Designing a minibinder against bacterial peptide deformylase

The target is bacterial peptide deformylase: MSLLEIKKAGAPVLKEICAPVERVDARLRKLLDDMAETMYEANGIGIAAPQVGEALRMVVIDIGDGIIELVNPKITFREGSETDSEGCLSVPGIFGEVERAAKVKVEFLDRRGKRKHITAKGLLARCIQHELDHLEGVLFIDVAQSLRKEEEQKS

The starting minibinder is: QSAEERLREAFQKFLKIIDDGNNNDKARRELSADMLKLFRRLRDPEAAKFAREFWKELEKRGLFFFYF

Computed backbone of the complex, before any changes:
């Protein structure tokens, strides 16, 4: 059981255009903490605020290199193209082949409201693009070139 | 057992699943999650470098199975 409920496809919040954060205050820092805990509990590599019921432009990612918290993120540059497999915590049991930019630059605020930027490639670039789509009400199943069901097993 | 050693063991298990012809999506995702858990807890730059080389190999083979 995660700290927050993960909303599944069909939930209206997953289709919303998320609102920008005006100020990262203590309440939103707690939300970032709870999002991270929810992501870790579910063994995800990213999570966006709408997936936990909050229509805010906040994202948490950790592909194994440490947590990255993105507030009001915006991709400012895209280069190249790669197609690879994606899954989503909000669409359990489904995987799809999705074309993404191979490299992105993203600007954002951190938890203290400070401006940051990163240049990402590969898995991180894919994860950033996946999570930022959530902020636009877009699920990977909306843009996948093909979809398949994962073989389901009882744990 | 060191974090690097555990990570190497996980990678070897992944390659064995492929060699044995067991491309079960569940097994691949579970092993990917296990490797991710180990990688997230590493503070050692050399272990992280080693893991990145294996991530590149998995990516080249189309073997990523993560929930984004």
């Amino acid at each position: 059981m995660s700290l927050l409920e993960i909303k599944k496809a069909g939930a209206p919040v997953l289709k919303e255009i998320c609102a920008p954060v005006e100020r990262v205050d203590a309440r939103l820092r707690k939300l970032l903490d709870d999002m991270a805990e929810t992501m870790y509990e579910a063994n995800g590599i990213g999570i966006a605020a709408p997936q936990v019921g909050e229509a805010l432009r906040m994202v948490v990612i950790d592909i194994g290199d440490g947590i990255i918290e993105l507030v009001n993120p915006k991709i400012t540059f895209r280069e190249g193209s790669e197609t690879d497999s994606e899954g989503c915590l909000s669409v359990p049991g489904i995987f799809g082949e999705v074309e993404r930019a191979a490299k992105v630059k993203v600007e954002f605020l951190d938890r203290r409201g400070k401006r940051k930027h990163i240049t990402a490639k590969g898995l991180l670039a894919r994860c950033i693009q996946h999570e930022l789509d959530h902020l636009e009400g877009v699920l990977f199943i909306d843009v996948a070139q093909s979809l398949r069901k994962e073989e389901e097993q009882k744990s | 057992q060191s974090a690097e050693e555990r990570l190497r063991e996980a990678f070897q298990k992944f390659l064995k699943i492929i060699d044995d012809g067991n491309n079960n999506d569940k097994a691949r995702r579970e092993l990917s999650a296990d490797m991710l858990k180990l990688f997230r807890r590493l503070r050692d730059p050399e272990a992280a470098k080693f893991a990145r080389e294996f991530w590149k190999e998995l990516e080249k083979r189309g073997l990523f199975f993560f929930y984004f």

All structures and changes in binding described here are computational predictions, not measurements.

1. Y67E and F68M, in the binder's C-terminal loop, are together predicted to be neutral. Glu67 keeps the tyrosine's backbone hydrogen bond to target Ile45 and its packing against Gly87, Cys88 and Leu89, but loses Gly93, Phe95 and Glu150. Met68 gives up target Leu123 and Arg126 while adding backbone hydrogen bonds to Gln51, Leu89 and His130, which may offset the losses. The starting design remains the template, the best design so far, on which each trial builds.

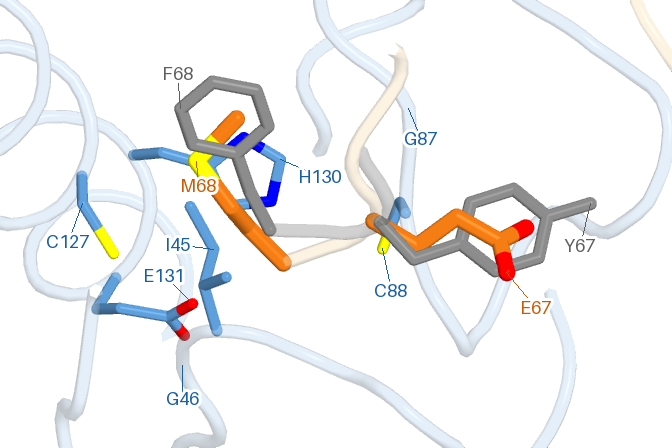
Y67E and F68M, with old side chains in gray, new ones in orange, and target residues including Ile45, Gly87 and His130 in blue. Here and below, any dashes link polar atoms that lie close in one sampled model; the text goes by what most predictions agree on, which may be fewer bonds.

2. R29M and R40W, in helix 2, are predicted to weaken binding. In the template, Arg29 forms a salt bridge with target Glu150, while Arg40 pairs with target Asp62 and hydrogen-bonds to the backbone of Gly44 and Asp62. The variant cannot be placed reliably, so its contacts are unknown, but neither replacement can supply that charge pairing.

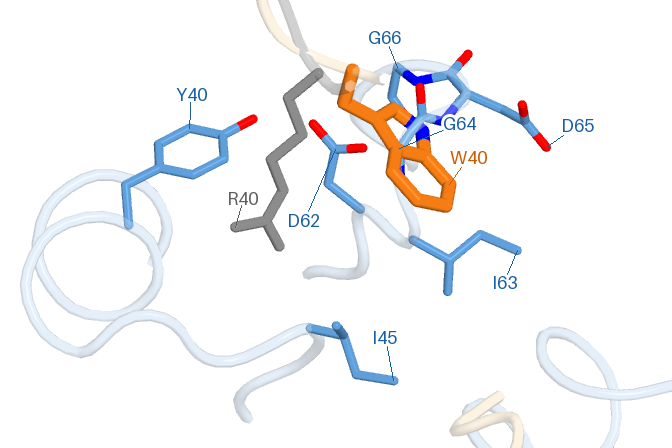
R40W, with the variant laid onto the template's pose, near target Tyr40, Ile45 and Asp62.

3. D25L and K26R, in helix 2, are predicted to strengthen binding greatly. Leu25 trades the aspartate's salt bridge with target Arg148 for packing against Arg148 and Phe95, and still touches Glu150. Arg26 rests against target Glu150, which the lysine only grazed. Covering the aromatic ring with a nonpolar side chain may be worth more than the ion pair, although either mutation could be responsible. This variant becomes the template.

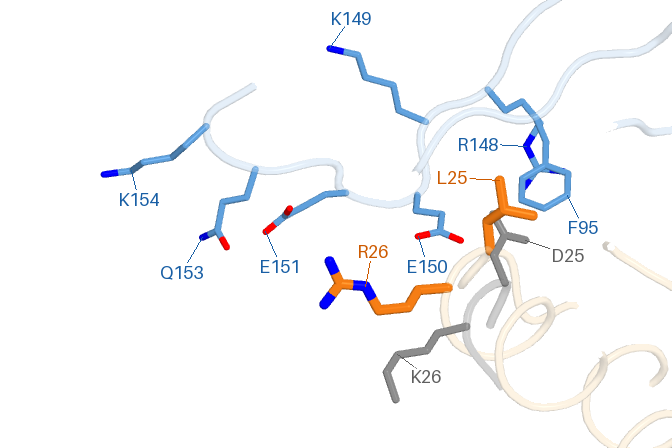
D25L and K26R beside target Phe95, Arg148 and Glu150.

4. L25E and R29V, in helix 2, are predicted to be strongly deleterious. No dependable binding arrangement emerges. Binder Leu25 and Arg29 both touch target Phe95 and Glu150 in the template, so a plausible reading is that the mutations strip cover from the ring and offer Glu150 a like charge in place of its partner.

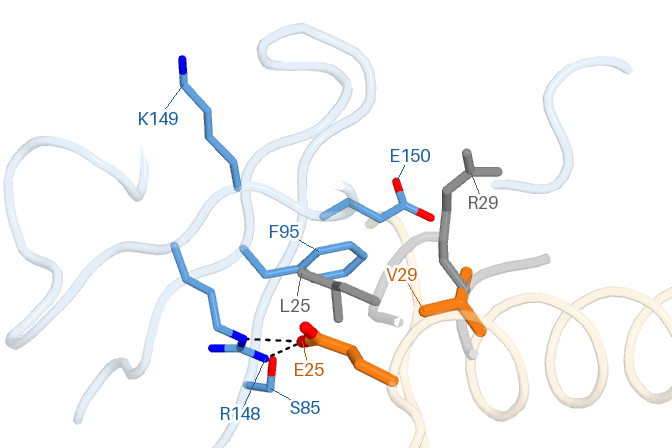
L25E and R29V near target Phe95, Arg148 and Glu150.

5. With R29Y in helix 2 and F66L in the terminal loop, the modelled interface deteriorates. Tyr29 still lies against target Phe95 but cannot form the salt bridge to Glu150. Leu66 retains target Ile45 and the backbone bond to Gly87, yet no longer reaches Leu123. Either loss could matter.

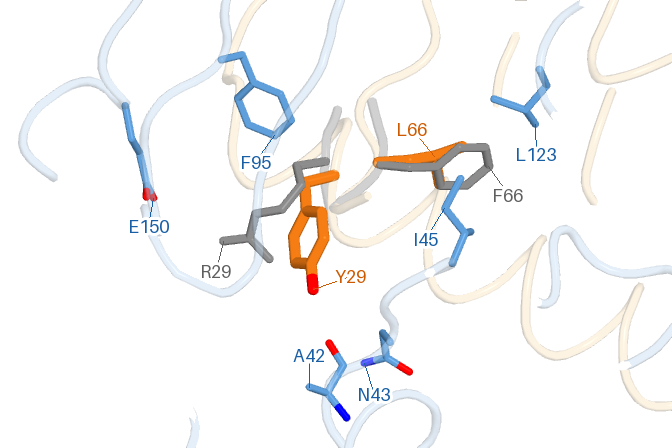
R29Y and F66L with target Ile45, Phe95, Leu123 and Glu150.

6. A48R in helix 3 and F65L in the terminal loop are predicted to be beneficial. Where alanine made no lasting contact, Arg48 forms a salt bridge with target Asp65 and a hydrogen bond to the Gly64 backbone. Leu65 keeps target Phe95 but releases Ser85. The new link to an acidic loop is a likely contributor, though it is not tested alone. Both mutations enter the template.

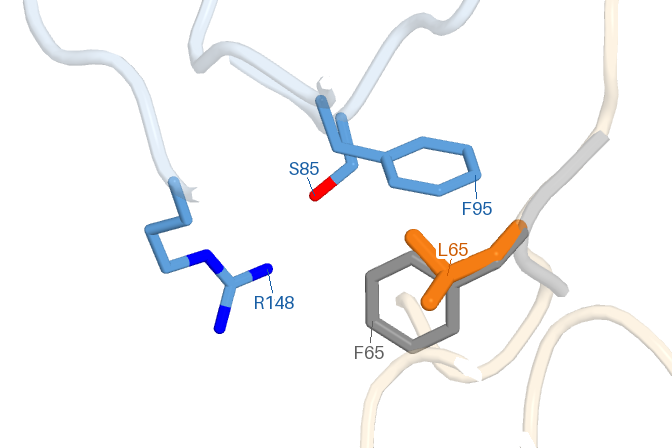
F65L beside target Ser85, Phe95 and Arg148.

7. N24S, in the loop before helix 2, and F68M, at the C-terminus, leave predicted binding about unchanged. Either residue at position 24 only brushes target Glu151. Met68 loses target Leu123 but keeps Ile45, Glu86, Arg126, Cys127, His130 and the backbone bond to Gly87, suggesting that a flexible nonpolar chain can fill much of this pocket. Neither mutation is kept.

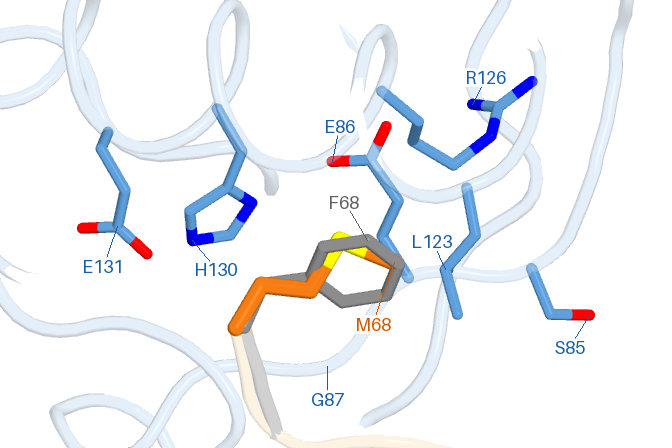
F68M among target Glu86, Leu123, Arg126 and His130.

8. W55H in helix 3 and F68K at the C-terminus are predicted to weaken binding sharply. The variant has no reliable placement on the target. In the template, Trp55 only skims target Ile63 and Leu123, whereas Phe68 fills a pocket. Burying a positive charge there, near target Arg126, seems the likelier problem.

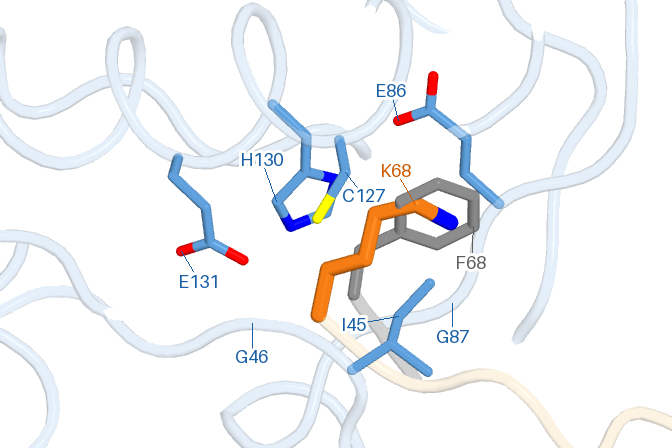
F68K with target Ile45, Glu86, Cys127 and His130.

9. L25G in helix 2 and F68L at the C-terminus are predicted to be deleterious. Gly25 loses the leucine's packing against target Arg148 and Glu150, and glycine also tends to destabilize helices. Leu68 misses target Leu123 but packs much like the methionine tolerated in trial 7, so suspicion falls mainly on binder position 25.

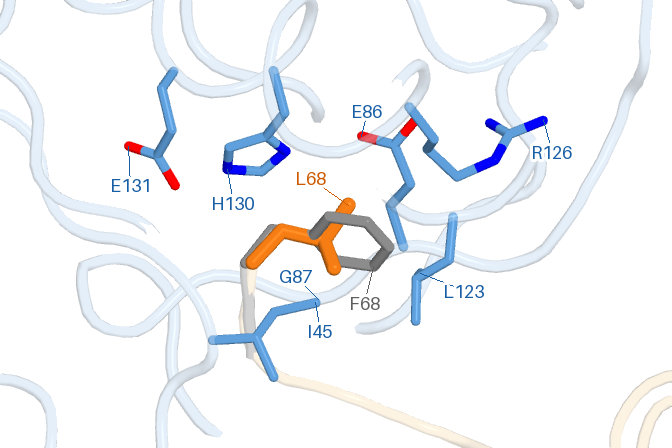
F68L among target Ile45, Leu123, Arg126 and His130.

10. With W55I in helix 3 and F64K in the terminal loop, the modelled interface deteriorates markedly. Ile55 settles against target Ile63, and Lys64 gains a salt bridge with target Asp84, where the original aromatics made little contact. These gains do not explain the result. Elsewhere, binder Lys37 and Tyr67 lose touch with target Asn43 and Pro92, respectively, so the aromatics may help hold the binder in shape.

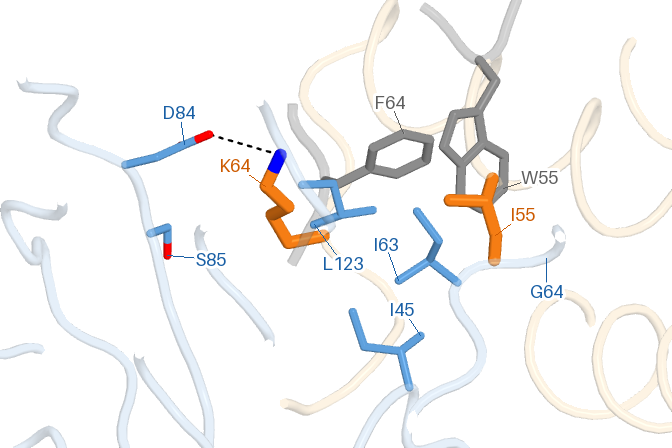
W55I and F64K near target Ile63, Asp84 and Leu123.

11. F54Y in helix 3 and F66Y in the terminal loop improve the modelled interface. Position 54 has no stable target contact before or after, and Tyr66 repeats the phenylalanine's contacts with target Ile45, Leu123 and Gly87, so there is no direct explanation. A small repositioning is possible: binder Arg52 and Trp55 now lean on target Gly64, while binder Arg48 loses its hydrogen bond there. Both tyrosines are carried forward.

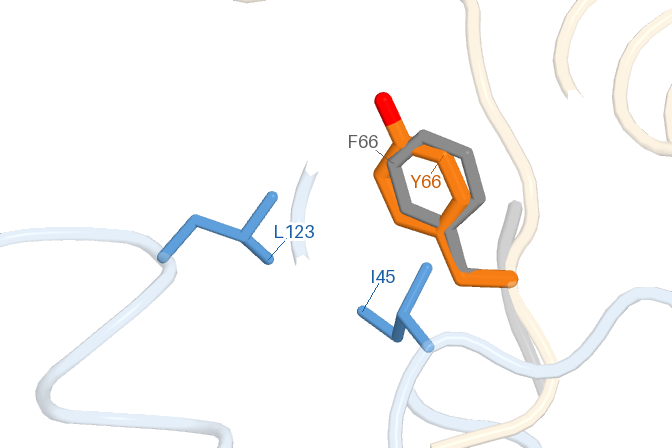
F66Y beside target Ile45 and Leu123.

12. R28M in helix 2 and Y66F in the terminal loop are predicted to weaken binding. Met28 removes a positive charge near target Arg148, which would ordinarily help. Phe66 keeps the tyrosine's contacts, but binder Arg52 and Trp55 slip off target Gly64. This hints that the Tyr66 hydroxyl is useful, though the accompanying mutation prevents a clean test.

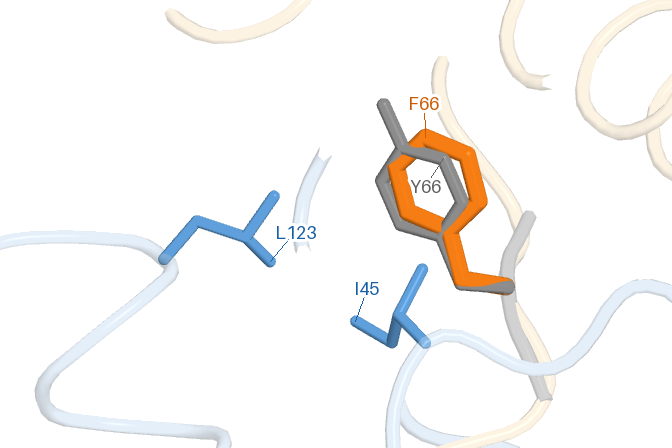
Y66F beside target Ile45 and Leu123.

13. R52F in helix 3 and Y67I in the terminal loop are predicted to be strongly deleterious. Phe52 loses the arginine's contact with target Gly64 and its salt bridge to Asp65. Ile67 preserves the tyrosine's packing but not its hydrogen bond to the backbone of target Gly93. Because that bond also disappears in the neutral trial 1, the loss of binder Arg52 may matter more.

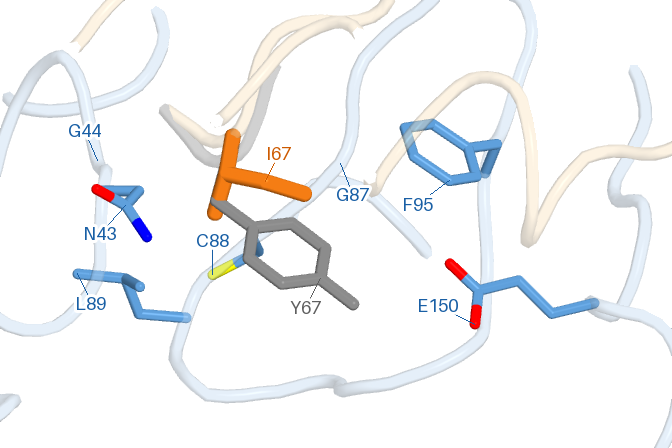
Y67I with target Gly87, Cys88, Leu89 and Phe95.

14. With A33V in helix 2 and F68M at the C-terminus, the modelled interface deteriorates. Val33 touches target Asn43 as alanine does, and Met68 again misses target Leu123. Since F68M appears in two neutral trials, the bulkier, less helix-friendly valine is the likelier cause, perhaps by shifting the binder, whose Arg52 and Trp55 leave target Gly64.

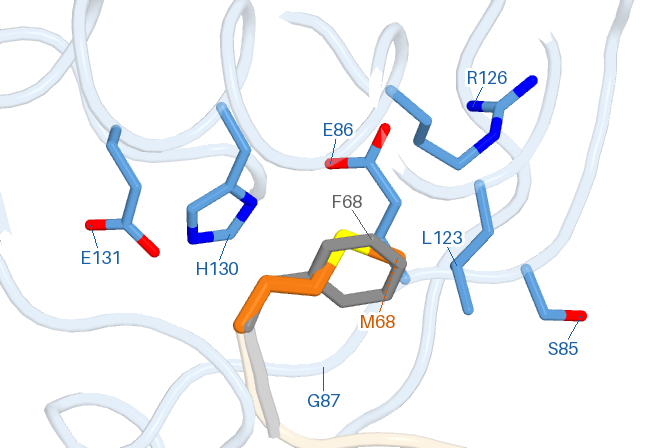
F68M near target Glu86, Gly87, Leu123 and His130.

15. F39Y in helix 2 and Y67K in the terminal loop are predicted to weaken binding greatly. Tyr39 stays against target Gly64 and adds a hydrogen bond to Asp65. Lys67 retains only target Leu89 and the backbone bond to Ile45, losing Gly87, Cys88, Gly93 and Phe95. The glutamate of trial 1 kept more of this packing, which may help explain the difference.

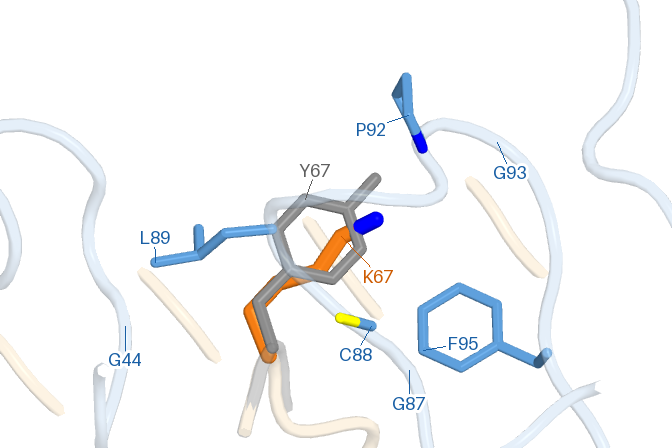
Y67K with target Cys88, Leu89, Gly93 and Phe95.

16. E59K in helix 3 and Y67G in the terminal loop are predicted to be highly deleterious. Lys59 gains a salt bridge with target Asp84, where the glutamate merely grazed Leu123. Gly67 keeps nothing but the backbone bond to target Ile45. The new ion pair apparently cannot make up for emptying the tyrosine's site.

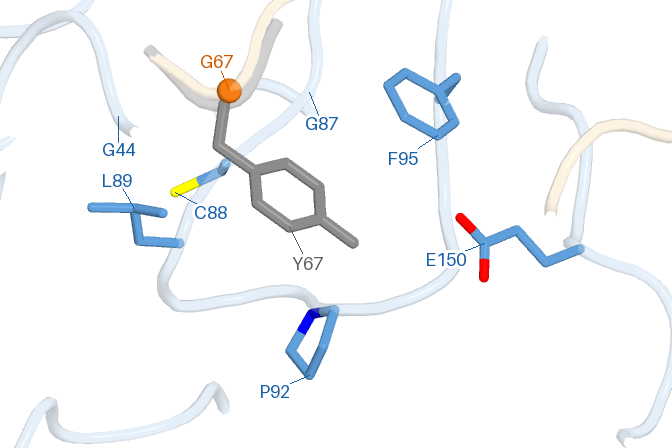
Y67G near target Gly87, Cys88, Leu89 and Phe95.

17. K37R in helix 2 and R52S in helix 3 are predicted to weaken binding. Arg37 hydrogen-bonds to target Asn43, which the lysine scarcely reached. Ser52, however, loses target Gly64 and Asp65, and binder Trp55 also lets go of that loop. Serine is probably too short to stand in for arginine, and it lacks the charge.

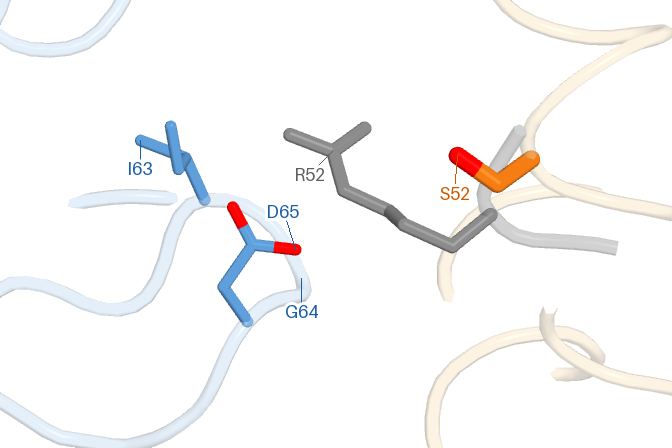
R52S beside target Ile63, Gly64 and Asp65.

18. K37M and R52K, at the same helical positions, are predicted to be deleterious. Met37, like the original lysine, hardly meets target Asn43. Lys52 preserves the salt bridge to target Asp65, but both it and binder Trp55 lack the template's packing against target Gly64. Charge alone therefore seems insufficient, and arginine's broad, flat guanidinium group may supply useful contact.

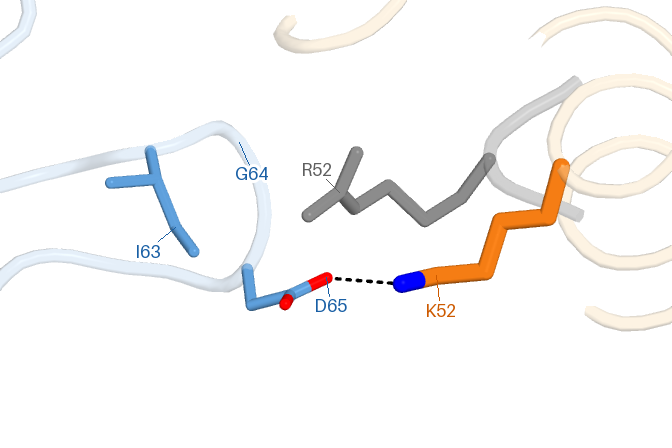
R52K beside target Ile63, Gly64 and Asp65.

19. With L36H and R40M in helix 2, the modelled interface deteriorates severely. His36 keeps target Ile45, adds Ile63 and hydrogen-bonds to the backbone of Asp62 and Gly64. Met40 still touches target Tyr40 but loses the arginine's hydrogen bonds to the Gly44 and Asp62 backbone. That loss, or the cost of burying a polar histidine, may outweigh the added contacts.

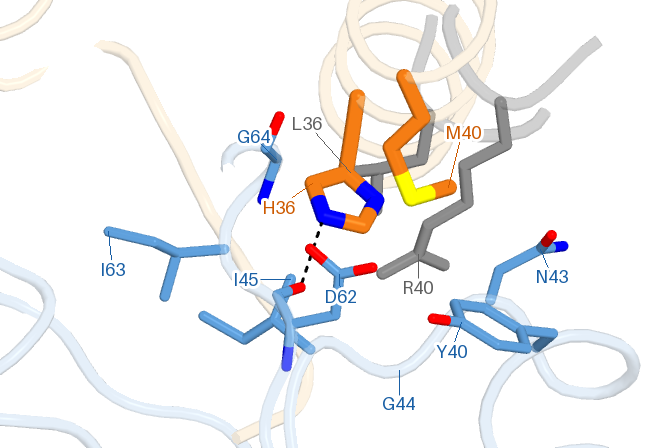
L36H and R40M with target Tyr40, Gly44, Ile45 and Asp62.

The best design overall comes from trial 11. It carries D25L, K26R, A48R, F54Y, F65L and F66Y, has a confidently modelled interface, and is predicted to bind far better than the starting design.

Its sequence is: QSAEERLREAFQKFLKIIDDGNNNLRARRELSADMLKLFRRLRDPEARKFAREYWKELEKRGLFLYYF

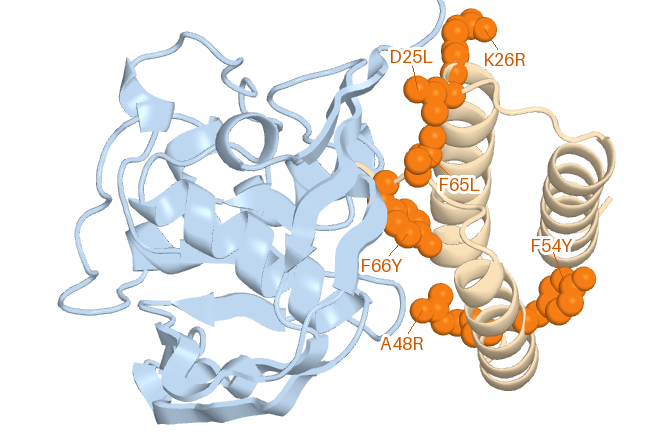
The final complex, with the target in pale blue, the binder in pale orange and side chains that differ from the start as orange spheres.

Against this target, the predictions favor a binder whose C-terminal residues 66 to 68 pair with the backbone of target Ile45 and Gly87 while their side chains fill the surrounding space. Tyrosine appears preferred at binder position 66, against target Ile45 and Leu123. Position 67 seems to need a side chain that covers target Gly87, Cys88 and Leu89: tyrosine serves, and glutamate is tolerated alongside F68M. Position 68 suits a large nonpolar residue, phenylalanine or in some settings methionine, in the pocket by target Cys127 and His130.

Around this anchor, the predictions favor leucine at binder position 25, against target Arg148 and Glu150, at 36, against target Ile45, and at 65, against target Phe95, with a small residue at 33. Arginines suit the target's acidic loops: binder positions 26 and 29 meet target Glu150, position 40 engages the backbone of target Gly44 and Asp62, and position 52 reaches target Gly64 and Asp65.

Because the mutations come in pairs, these individual preferences remain inferences. With that caution, the predictions argue against lysine at binder position 67 or 68, glycine at 25 or 67, and replacing the binder's Arg29, Arg40 or Arg52. They also discourage trading aromatics such as binder Trp55 and Phe64 for new contacts, since an added salt bridge or hydrogen bond does not by itself ensure a better modelled interface.